Interviewer: A tryptophan on one of the target's helices lies among several binder side chains. What are we looking at?

Designer: A site of helices, strands and loops on a NIPSNAP domain-containing protein from Rothia, facing a nanobody. Every structure and effect here is computed, and none is measured.

Interviewer: The target sequence is: MSSDASDRESEQNSQFGAEKETAPVVEMVRFRVIAGQEAAAREWVAYLRDHPTQFRETMIPERMQVETILSDEQEDRLHLTWFSVQLPGGAPVQDSEHELDRIHLDYWHRCIDPDWGPQRLTPEIFMTSEPVQRAFEQ

The starting nanobody, numbered sequentially, is: QVKLEESGGGLVQAGGSLRLSCAASGRTDSTRISGWFRQTPGKERELVAAIRWSGSTLHYADSVKGRFTISRDNAKSTVYLQMNSLKPEDTAVYYCAAMSPSFPFFYWGPGTQVTVSS

Predicted complex (target, then binder):
């Protein structure tokens, strides 16, 4: 019994065009803040930190599993880095017009330099422990 | 991964109209906001218009209000910019951009030239 069920499950998994259709999409992208707009950028990050329920509401229908925002300063210029892990199959129509859309647009427009980068890193490896991997597969 | 490609640019006389298209491929249903930017040589890119996946408009630059209309057709994975009453000041390279589901414009097209002659 167990070997037959295991064989069928293994065969189905091997038949997928594999990591393309079921694999998480990992992205890491770095943006530069407009000189003089550092306070606005930190206000944006603080808003997200202080409103986690609102933030998570956009993640669920999008199947976004991990989002983190990192910052660094290089040559007195503030940079924000967005790191994300998203599963395929998110809803094509988002739940309602979310208030966070306008917040993101307004802050981005105020504080992100549209003429710099963005710097997009290529993920070379993404590895999880087995329990986390199983959670992604649900 | 989303790939964007603009079309519909060209040369047009002042007072004329153009419709720009931005075709998206890949995971097109993962973008919450799409937008159009423009840039003239030596100047910063300017956000012209932005639209939600739902089709509701988020933004128009003051310089284009009443003349430009952003829209989208999700079945065709295409975002449009209808530009009416064009002025020489609208001359620029126009770029389509899309926001990833949760944060800023990650994806950009290569741009299309619009030239408005007097």
């Amino acid at each position: 019994m167990s070997s037959d069920a295991s064989d069928r499950e293994s065969e189905q998994n091997s038949q997928f065009g594999a990591e393309k259709e079921t694999a998480p999409v990992v992205e890491m992208v770095r943006f530069r803040v407009i000189a003089g707009q550092e306070a606005a950028a930190r206000e944006w990050v603080a808003y997200l930190r202080d409103h986690p329920t609102q933030f998570r509401e956009t993640m669920i229908p999008e199947r976004m599993q991990v989002e983190t925002i990192l910052s660094d300063e290089q040559e007195d210029r503030l940079h924000l880095t967005w790191f994300s892990v998203q599963l395929p199959g998110g809803a094509p129509v988002q739940d309602s017009e979310h208030e966070l859309d306008r917040i993101h647009l307004d802050y981005w427009h105020r504080c992100i330099d549209p003429d710099w980068g963005p710097q997009r890193l290529t993920p070379e490896i993404f590895m999880t422990s087995e329990p986390v991997q199983r959670a992604f597969e649900q | 991964q989303v790939k964007l490609e603009e079309s519909g640019g060209g040369l047009v006389q002042a007072g004329g109209s153009l419709r720009l298209s931005c075709a998206a491929s890949g995971r097109t249903d993962s973008t919450r906001i799409s937008g159009w930017f423009r840039q003239t040589p030596g100047k910063e890119r300017e956000l012209v218009a932005a639209i939600r996946w739902s089709g509701s408009t988020l933004h128009y630059a003051d310089s284009v209000k009443g003349r430009f209309t952003i829209s989208r057709d999700n079945a065709k994975s295409t975002v449009y910019l209808q530009m009416n009453s064009l002025k020489p000041e609208d001359t620029a390279v126009y770029y389509c951009a899309a926001m990833s589901p949760s944060f800023p414009f990650f994806y950009w097209g290569p741009g299309t030239q619009v030239t408005v002659s007097s």

What do R27H and R32T do together in CDR1?

Designer: They are predicted to diminish binding. Binder position 27 leaves target V25, and T32 has just a hydrogen bond to target D101, where arginine forms a salt bridge and also reaches target E62. The two effects cannot be separated here.

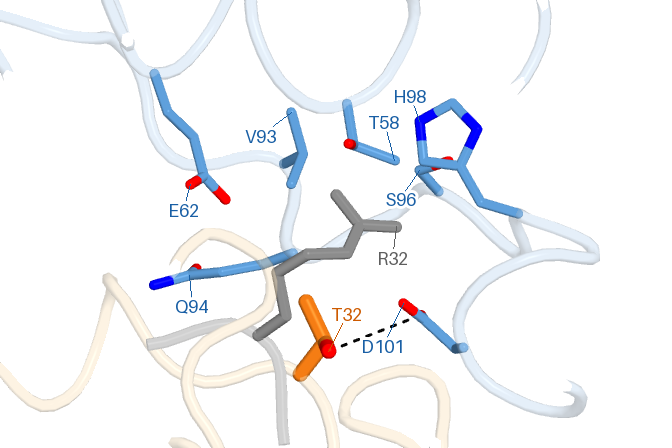
R32T near target E62 and D101, with old side chains gray, new ones orange and target residues blue. Throughout, dashed lines are the polar contacts of just the one model drawn; the description keeps to bonds found in a majority of the models.

Interviewer: And D29F in CDR1 with W53R in CDR2?

Designer: Computed binding goes up, and this design becomes the parent sequence. Binder position 53 trades nonpolar contact with target P92 and V93 for a salt bridge to E62 and contact with S96. F29 finds no steady partner. The new charge pair may explain the gain, though neither change is isolated.

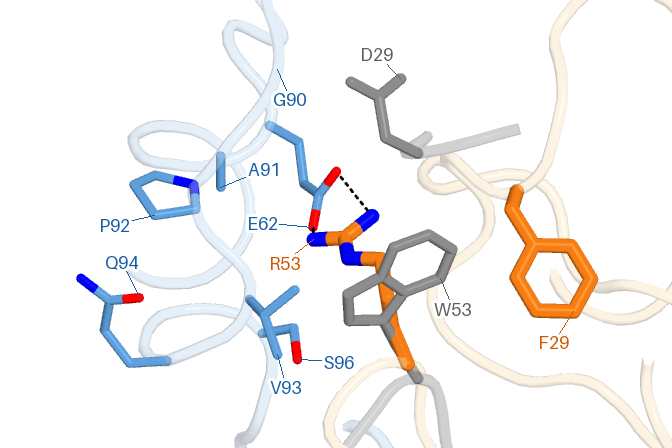
W53R and D29F near target E62, P92, V93 and S96.

Interviewer: What about R52G in CDR2 with F105E in CDR3?

Designer: Predicted affinity is far lower, and the pose shifts. Glycine loses the salt bridge to target D101. The glutamate abandons target L105 and W108, pairing with R120 but approaching the like charge of E27. Either could be costly.

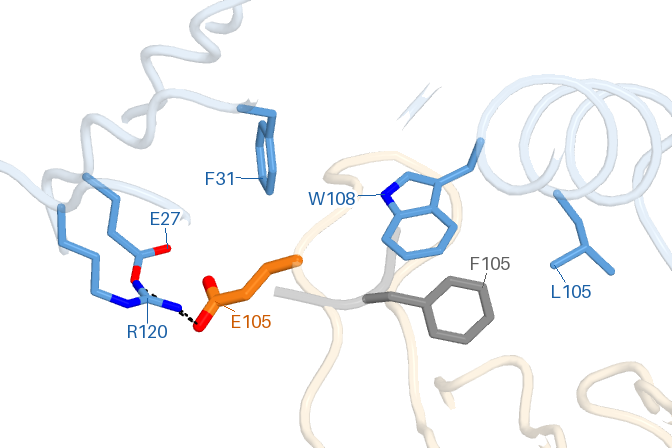
F105E with target E27, L105, W108 and R120.

Interviewer: R27A alone?

Designer: Computed binding holds about level, so the parent sequence stays. Alanine gives up contact with target V25, a salt bridge to E27 and a hydrogen bond to Q86, all apparently dispensable.

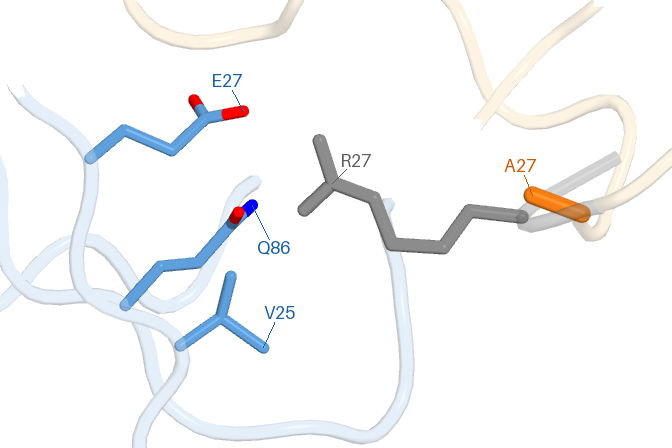
R27A beside target V25, E27 and Q86.

Interviewer: How do R32L and I33G fare in CDR1?

Designer: Predicted affinity is lower. Neither new residue holds the target steadily, and the pose moves. Salt bridges to target E62 and D101 vanish, along with the isoleucine's contact with D101, which probably leaves this acidic patch poorly matched.

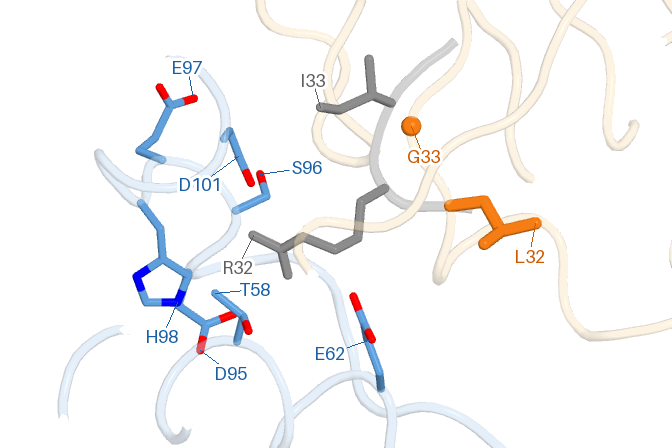
R32L and I33G near target E62, S96 and D101.

Interviewer: What does F103R do in CDR3?

Designer: Predicted affinity is about the same, and the change is not kept. Phenylalanine lies among target F31, W44, W82 and W108. Arginine retains W82, adding a salt bridge to E27 and a hydrogen bond to S84. Binder R32 and R53 lose their bridges to target E62, so gains and losses may cancel.

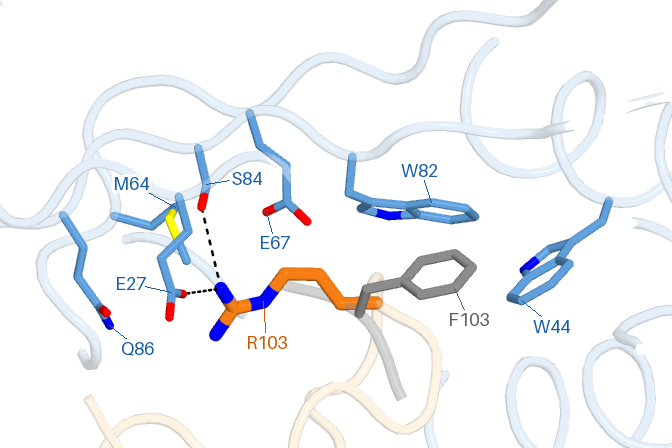
F103R among target E27, W82 and S84.

Interviewer: And F105W?

Designer: It is predicted to diminish binding. Tryptophan touches the same target residues, L105 and W108, but binder L47 loses target H109 and binder R32 loses its hydrogen bond to the target's S96 backbone. The larger ring may unsettle the surrounding fit.

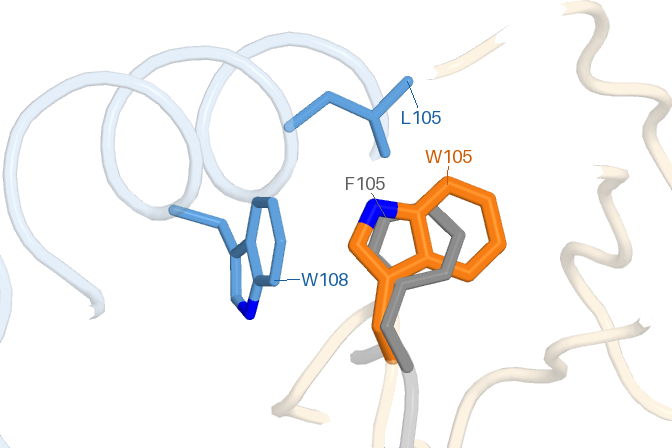
F105W against target L105 and W108.

Interviewer: What happens with S54Y in CDR2 and M99Y in CDR3?

Designer: Computed binding goes down sharply. Binder Y54 reaches target V93 and D95, losing the serine's hydrogen bonds to S96 and E97. Binder Y99 meets target L105 and W108 in place of H104. Either ring might be too bulky for the original arrangement.

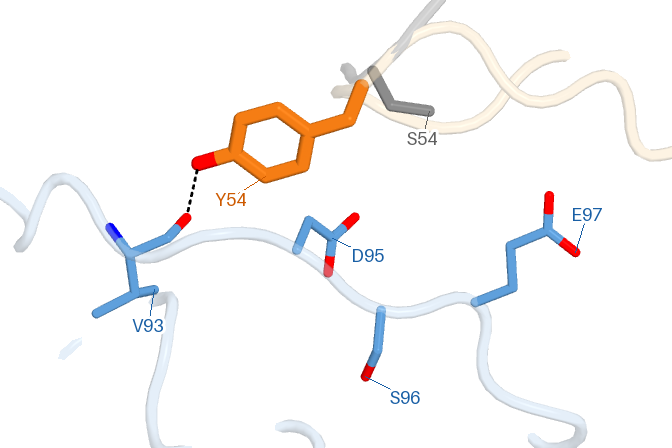
S54Y beside target V93, D95, S96 and E97.

Interviewer: What about R27I?

Designer: Computed binding is essentially unchanged, and the parent sequence stands. Like alanine, isoleucine drops the contacts with target V25, E27 and Q86, again suggesting that they contribute little.

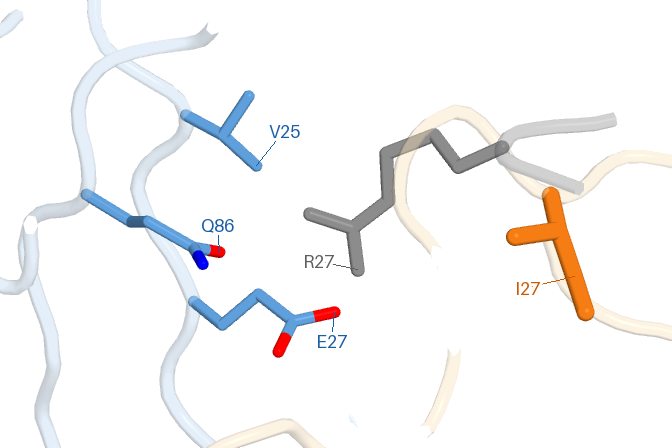
R27I near target V25, E27 and Q86.

Interviewer: And L58F in CDR2 with F105Y?

Designer: Predicted affinity is lower. Binder F58 preserves the leucine's contacts with target D101, R102 and L105. The tyrosine moves from target L105 and W108 to V29, F31 and W82. That relocation is a plausible cause, but the pairing leaves it uncertain.

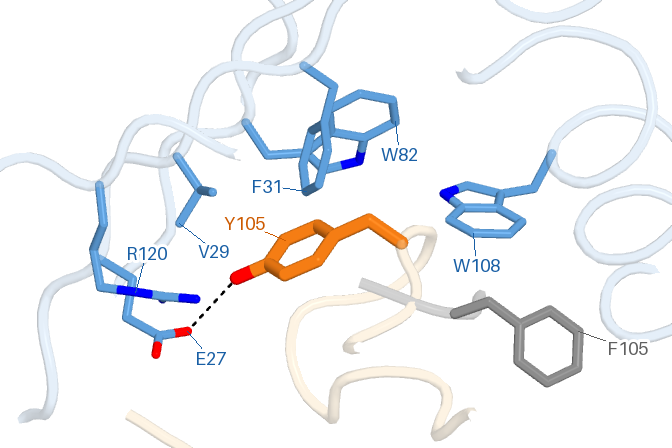
F105Y near target V29, F31, W82 and W108, with the old binder laid onto the new pose.

Interviewer: How does R32N fare?

Designer: Computed binding goes down, with a shifted pose. Asparagine touches target V93 and hydrogen bonds to D101, but loses the salt bridges to both E62 and D101. This lone change suggests that arginine's reach and charge matter here.

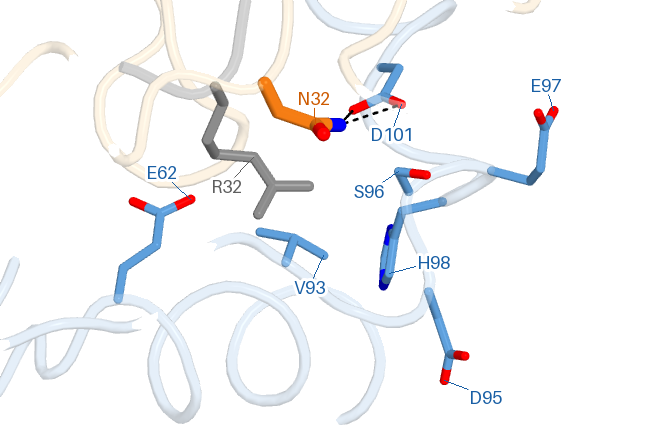
R32N among target E62, V93 and D101.

Interviewer: S54A with S56R, both in CDR2?

Designer: The pair is predicted to diminish binding. Both serines hydrogen bond to target E97. Alanine only grazes it, while arginine forms a salt bridge with it. That bridge seems insufficient to replace the two small hydroxyl groups.

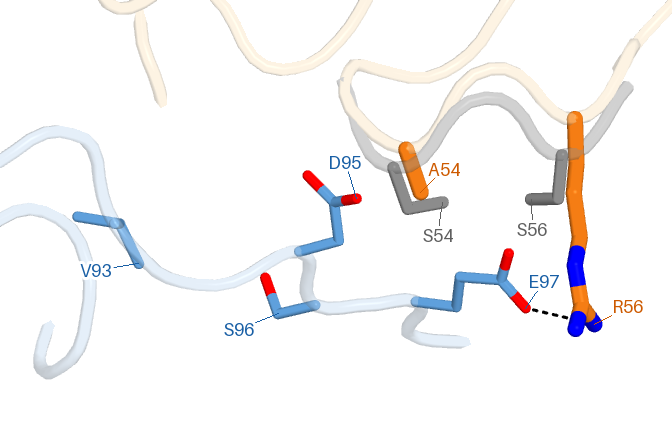
S54A and S56R around target S96 and E97.

Interviewer: What does F106S do in CDR3?

Designer: It is predicted to boost binding, giving a new parent sequence. Serine sheds the ring's contacts with target E27 and V29, but keeps F31 and the backbone hydrogen bond to R120. Binder R45 gains a salt bridge to target D115. Less bulk may let the loop settle, though the contacts give no clear explanation.

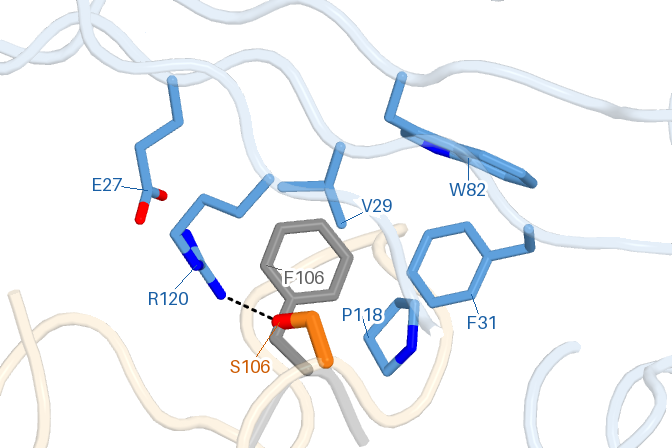
F106S beside target V29, F31 and R120.

Interviewer: And R27D with S106T?

Designer: Predicted affinity is lower. The aspartate only brushes target V25. Threonine keeps the serine's contacts and adds target V29, while binder R53 loses its bridge to target E62. Negative charge or added bulk could be responsible, but neither is isolated.

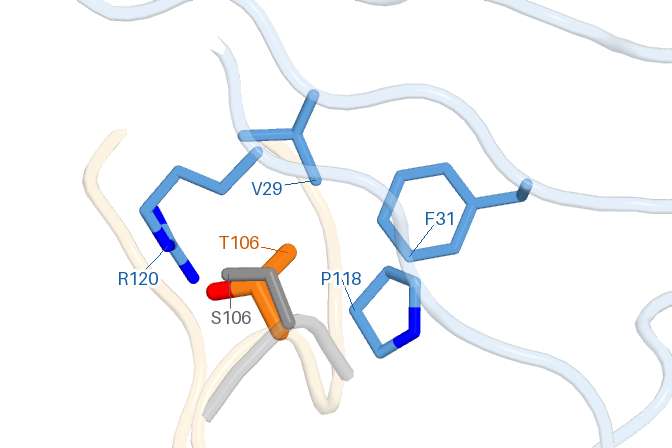
S106T near target V29, F31 and R120.

Interviewer: What about R32H, with Y107D in CDR3?

Designer: Computed binding goes down. Histidine hydrogen bonds to target D101 but lacks both of the arginine's salt bridges. Aspartate pairs with target R120, forfeiting the tyrosine's hydrogen bond to E27. This fits the other replacements of binder R32, although Y107D may contribute.

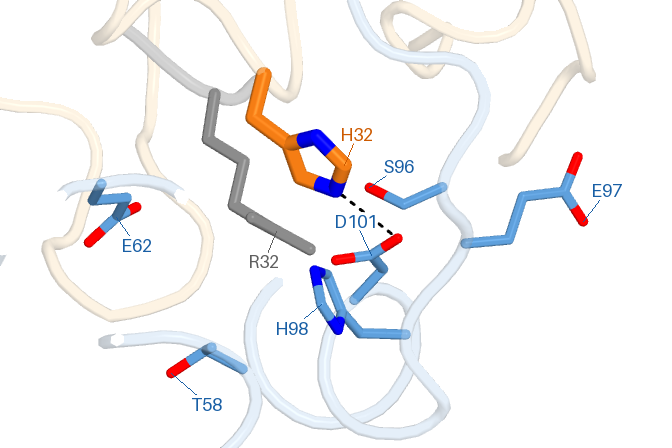
R32H near target E62, S96 and D101.

Interviewer: P101N, in CDR3?

Designer: Predicted affinity stays roughly where it is, and proline remains. Asparagine touches target M64 instead of E62, and binder M99 gains contacts as L47 and R53 lose some. The position seems to tolerate this exchange.

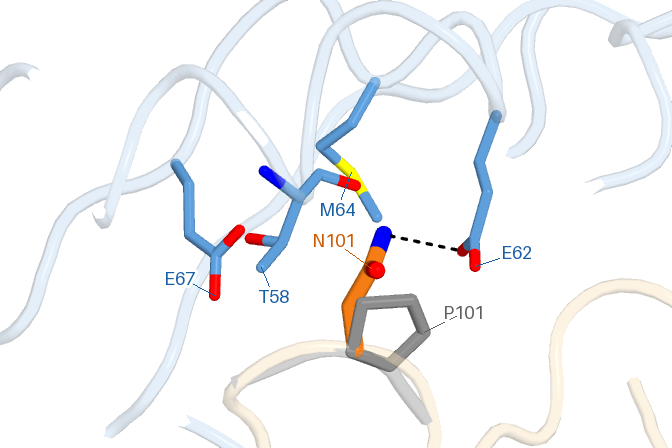
P101N beside target E62 and M64.

Interviewer: And F103L with P104V, in the same loop?

Designer: Computed binding goes up, and both enter the parent sequence. In the preceding parent sequence, binder F103 faces target E27, W82 and S84. Leucine instead meets target L100, D101 and H104, with a backbone hydrogen bond to H104. Valine keeps the proline's contacts with target F31, W44, W82 and W108. The loop may fit better, but neither change earns the credit alone.

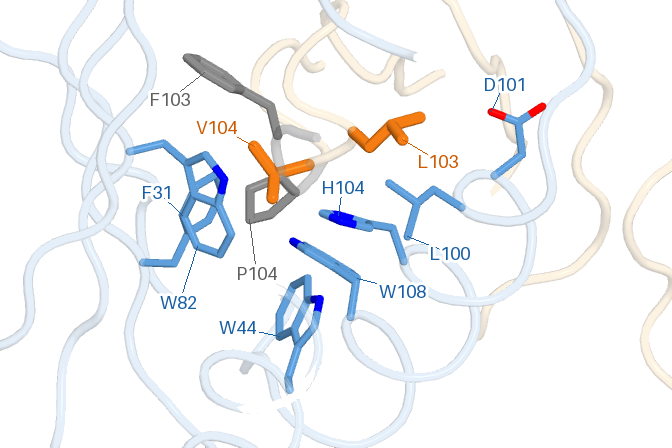
F103L and P104V among target F31, W44, W82, L100, H104 and W108.

Interviewer: What happens with R53W and V104P?

Designer: These reversions are predicted to diminish binding. Tryptophan returns to target P92 and V93, losing the salt bridge to E62, while proline touches the same four aromatic residues as valine. The lost bridge is a likely factor, though proline's rigidity could also matter.

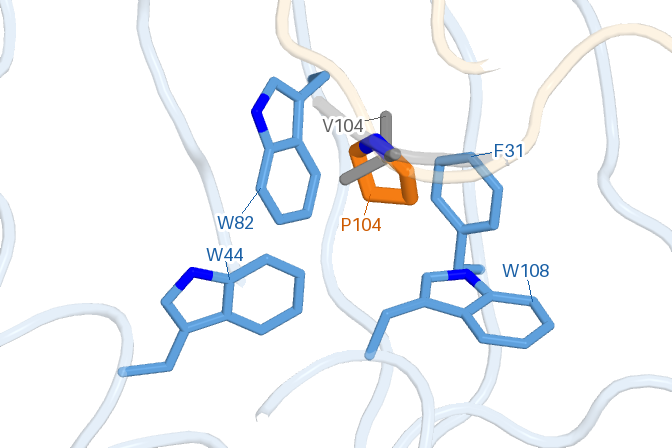
V104P against target F31, W44, W82 and W108.

Interviewer: Which design comes out best overall?

Designer: The one carrying D29F, W53R, F103L, P104V and F106S. Its predicted affinity is far higher than that of the start, and its interface is modelled with confidence.

Its sequence is: QVKLEESGGGLVQAGGSLRLSCAASGRTFSTRISGWFRQTPGKERELVAAIRRSGSTLHYADSVKGRFTISRDNAKSTVYLQMNSLKPEDTAVYYCAAMSPSLVFSYWGPGTQVTVSS

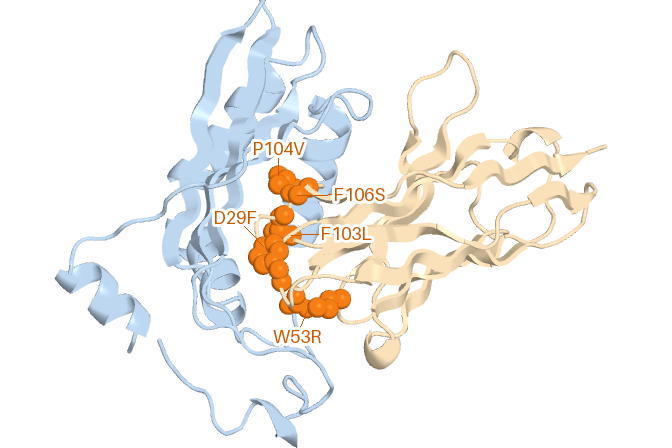
The final complex, with the target pale blue, the binder pale orange and side chains that differ from the start as orange spheres.

Interviewer: So what does this target want from a binder?

Designer: The predictions favor arginines facing its acidic patch, with binder R32 bridging target E62 and D101, binder R52 bridging D101 and binder R53 bridging E62. Small hydroxyl groups at binder positions 54 and 56 appear to suit target E97.

They also favor moderately sized nonpolar side chains in CDR3: leucine at 103 against target L100 and H104, valine at 104 in the aromatic pocket, and phenylalanine at 105 against target L105 and W108. Binder position 106 does best with serine, its backbone bonded to target R120, while position 27 tolerates alanine or isoleucine.

They argue against replacing binder R32 or enlarging binder F105, and, less certainly, against putting an acid at 105 or disturbing the CDR2 serines. A new salt bridge does not reliably repay a lost fit.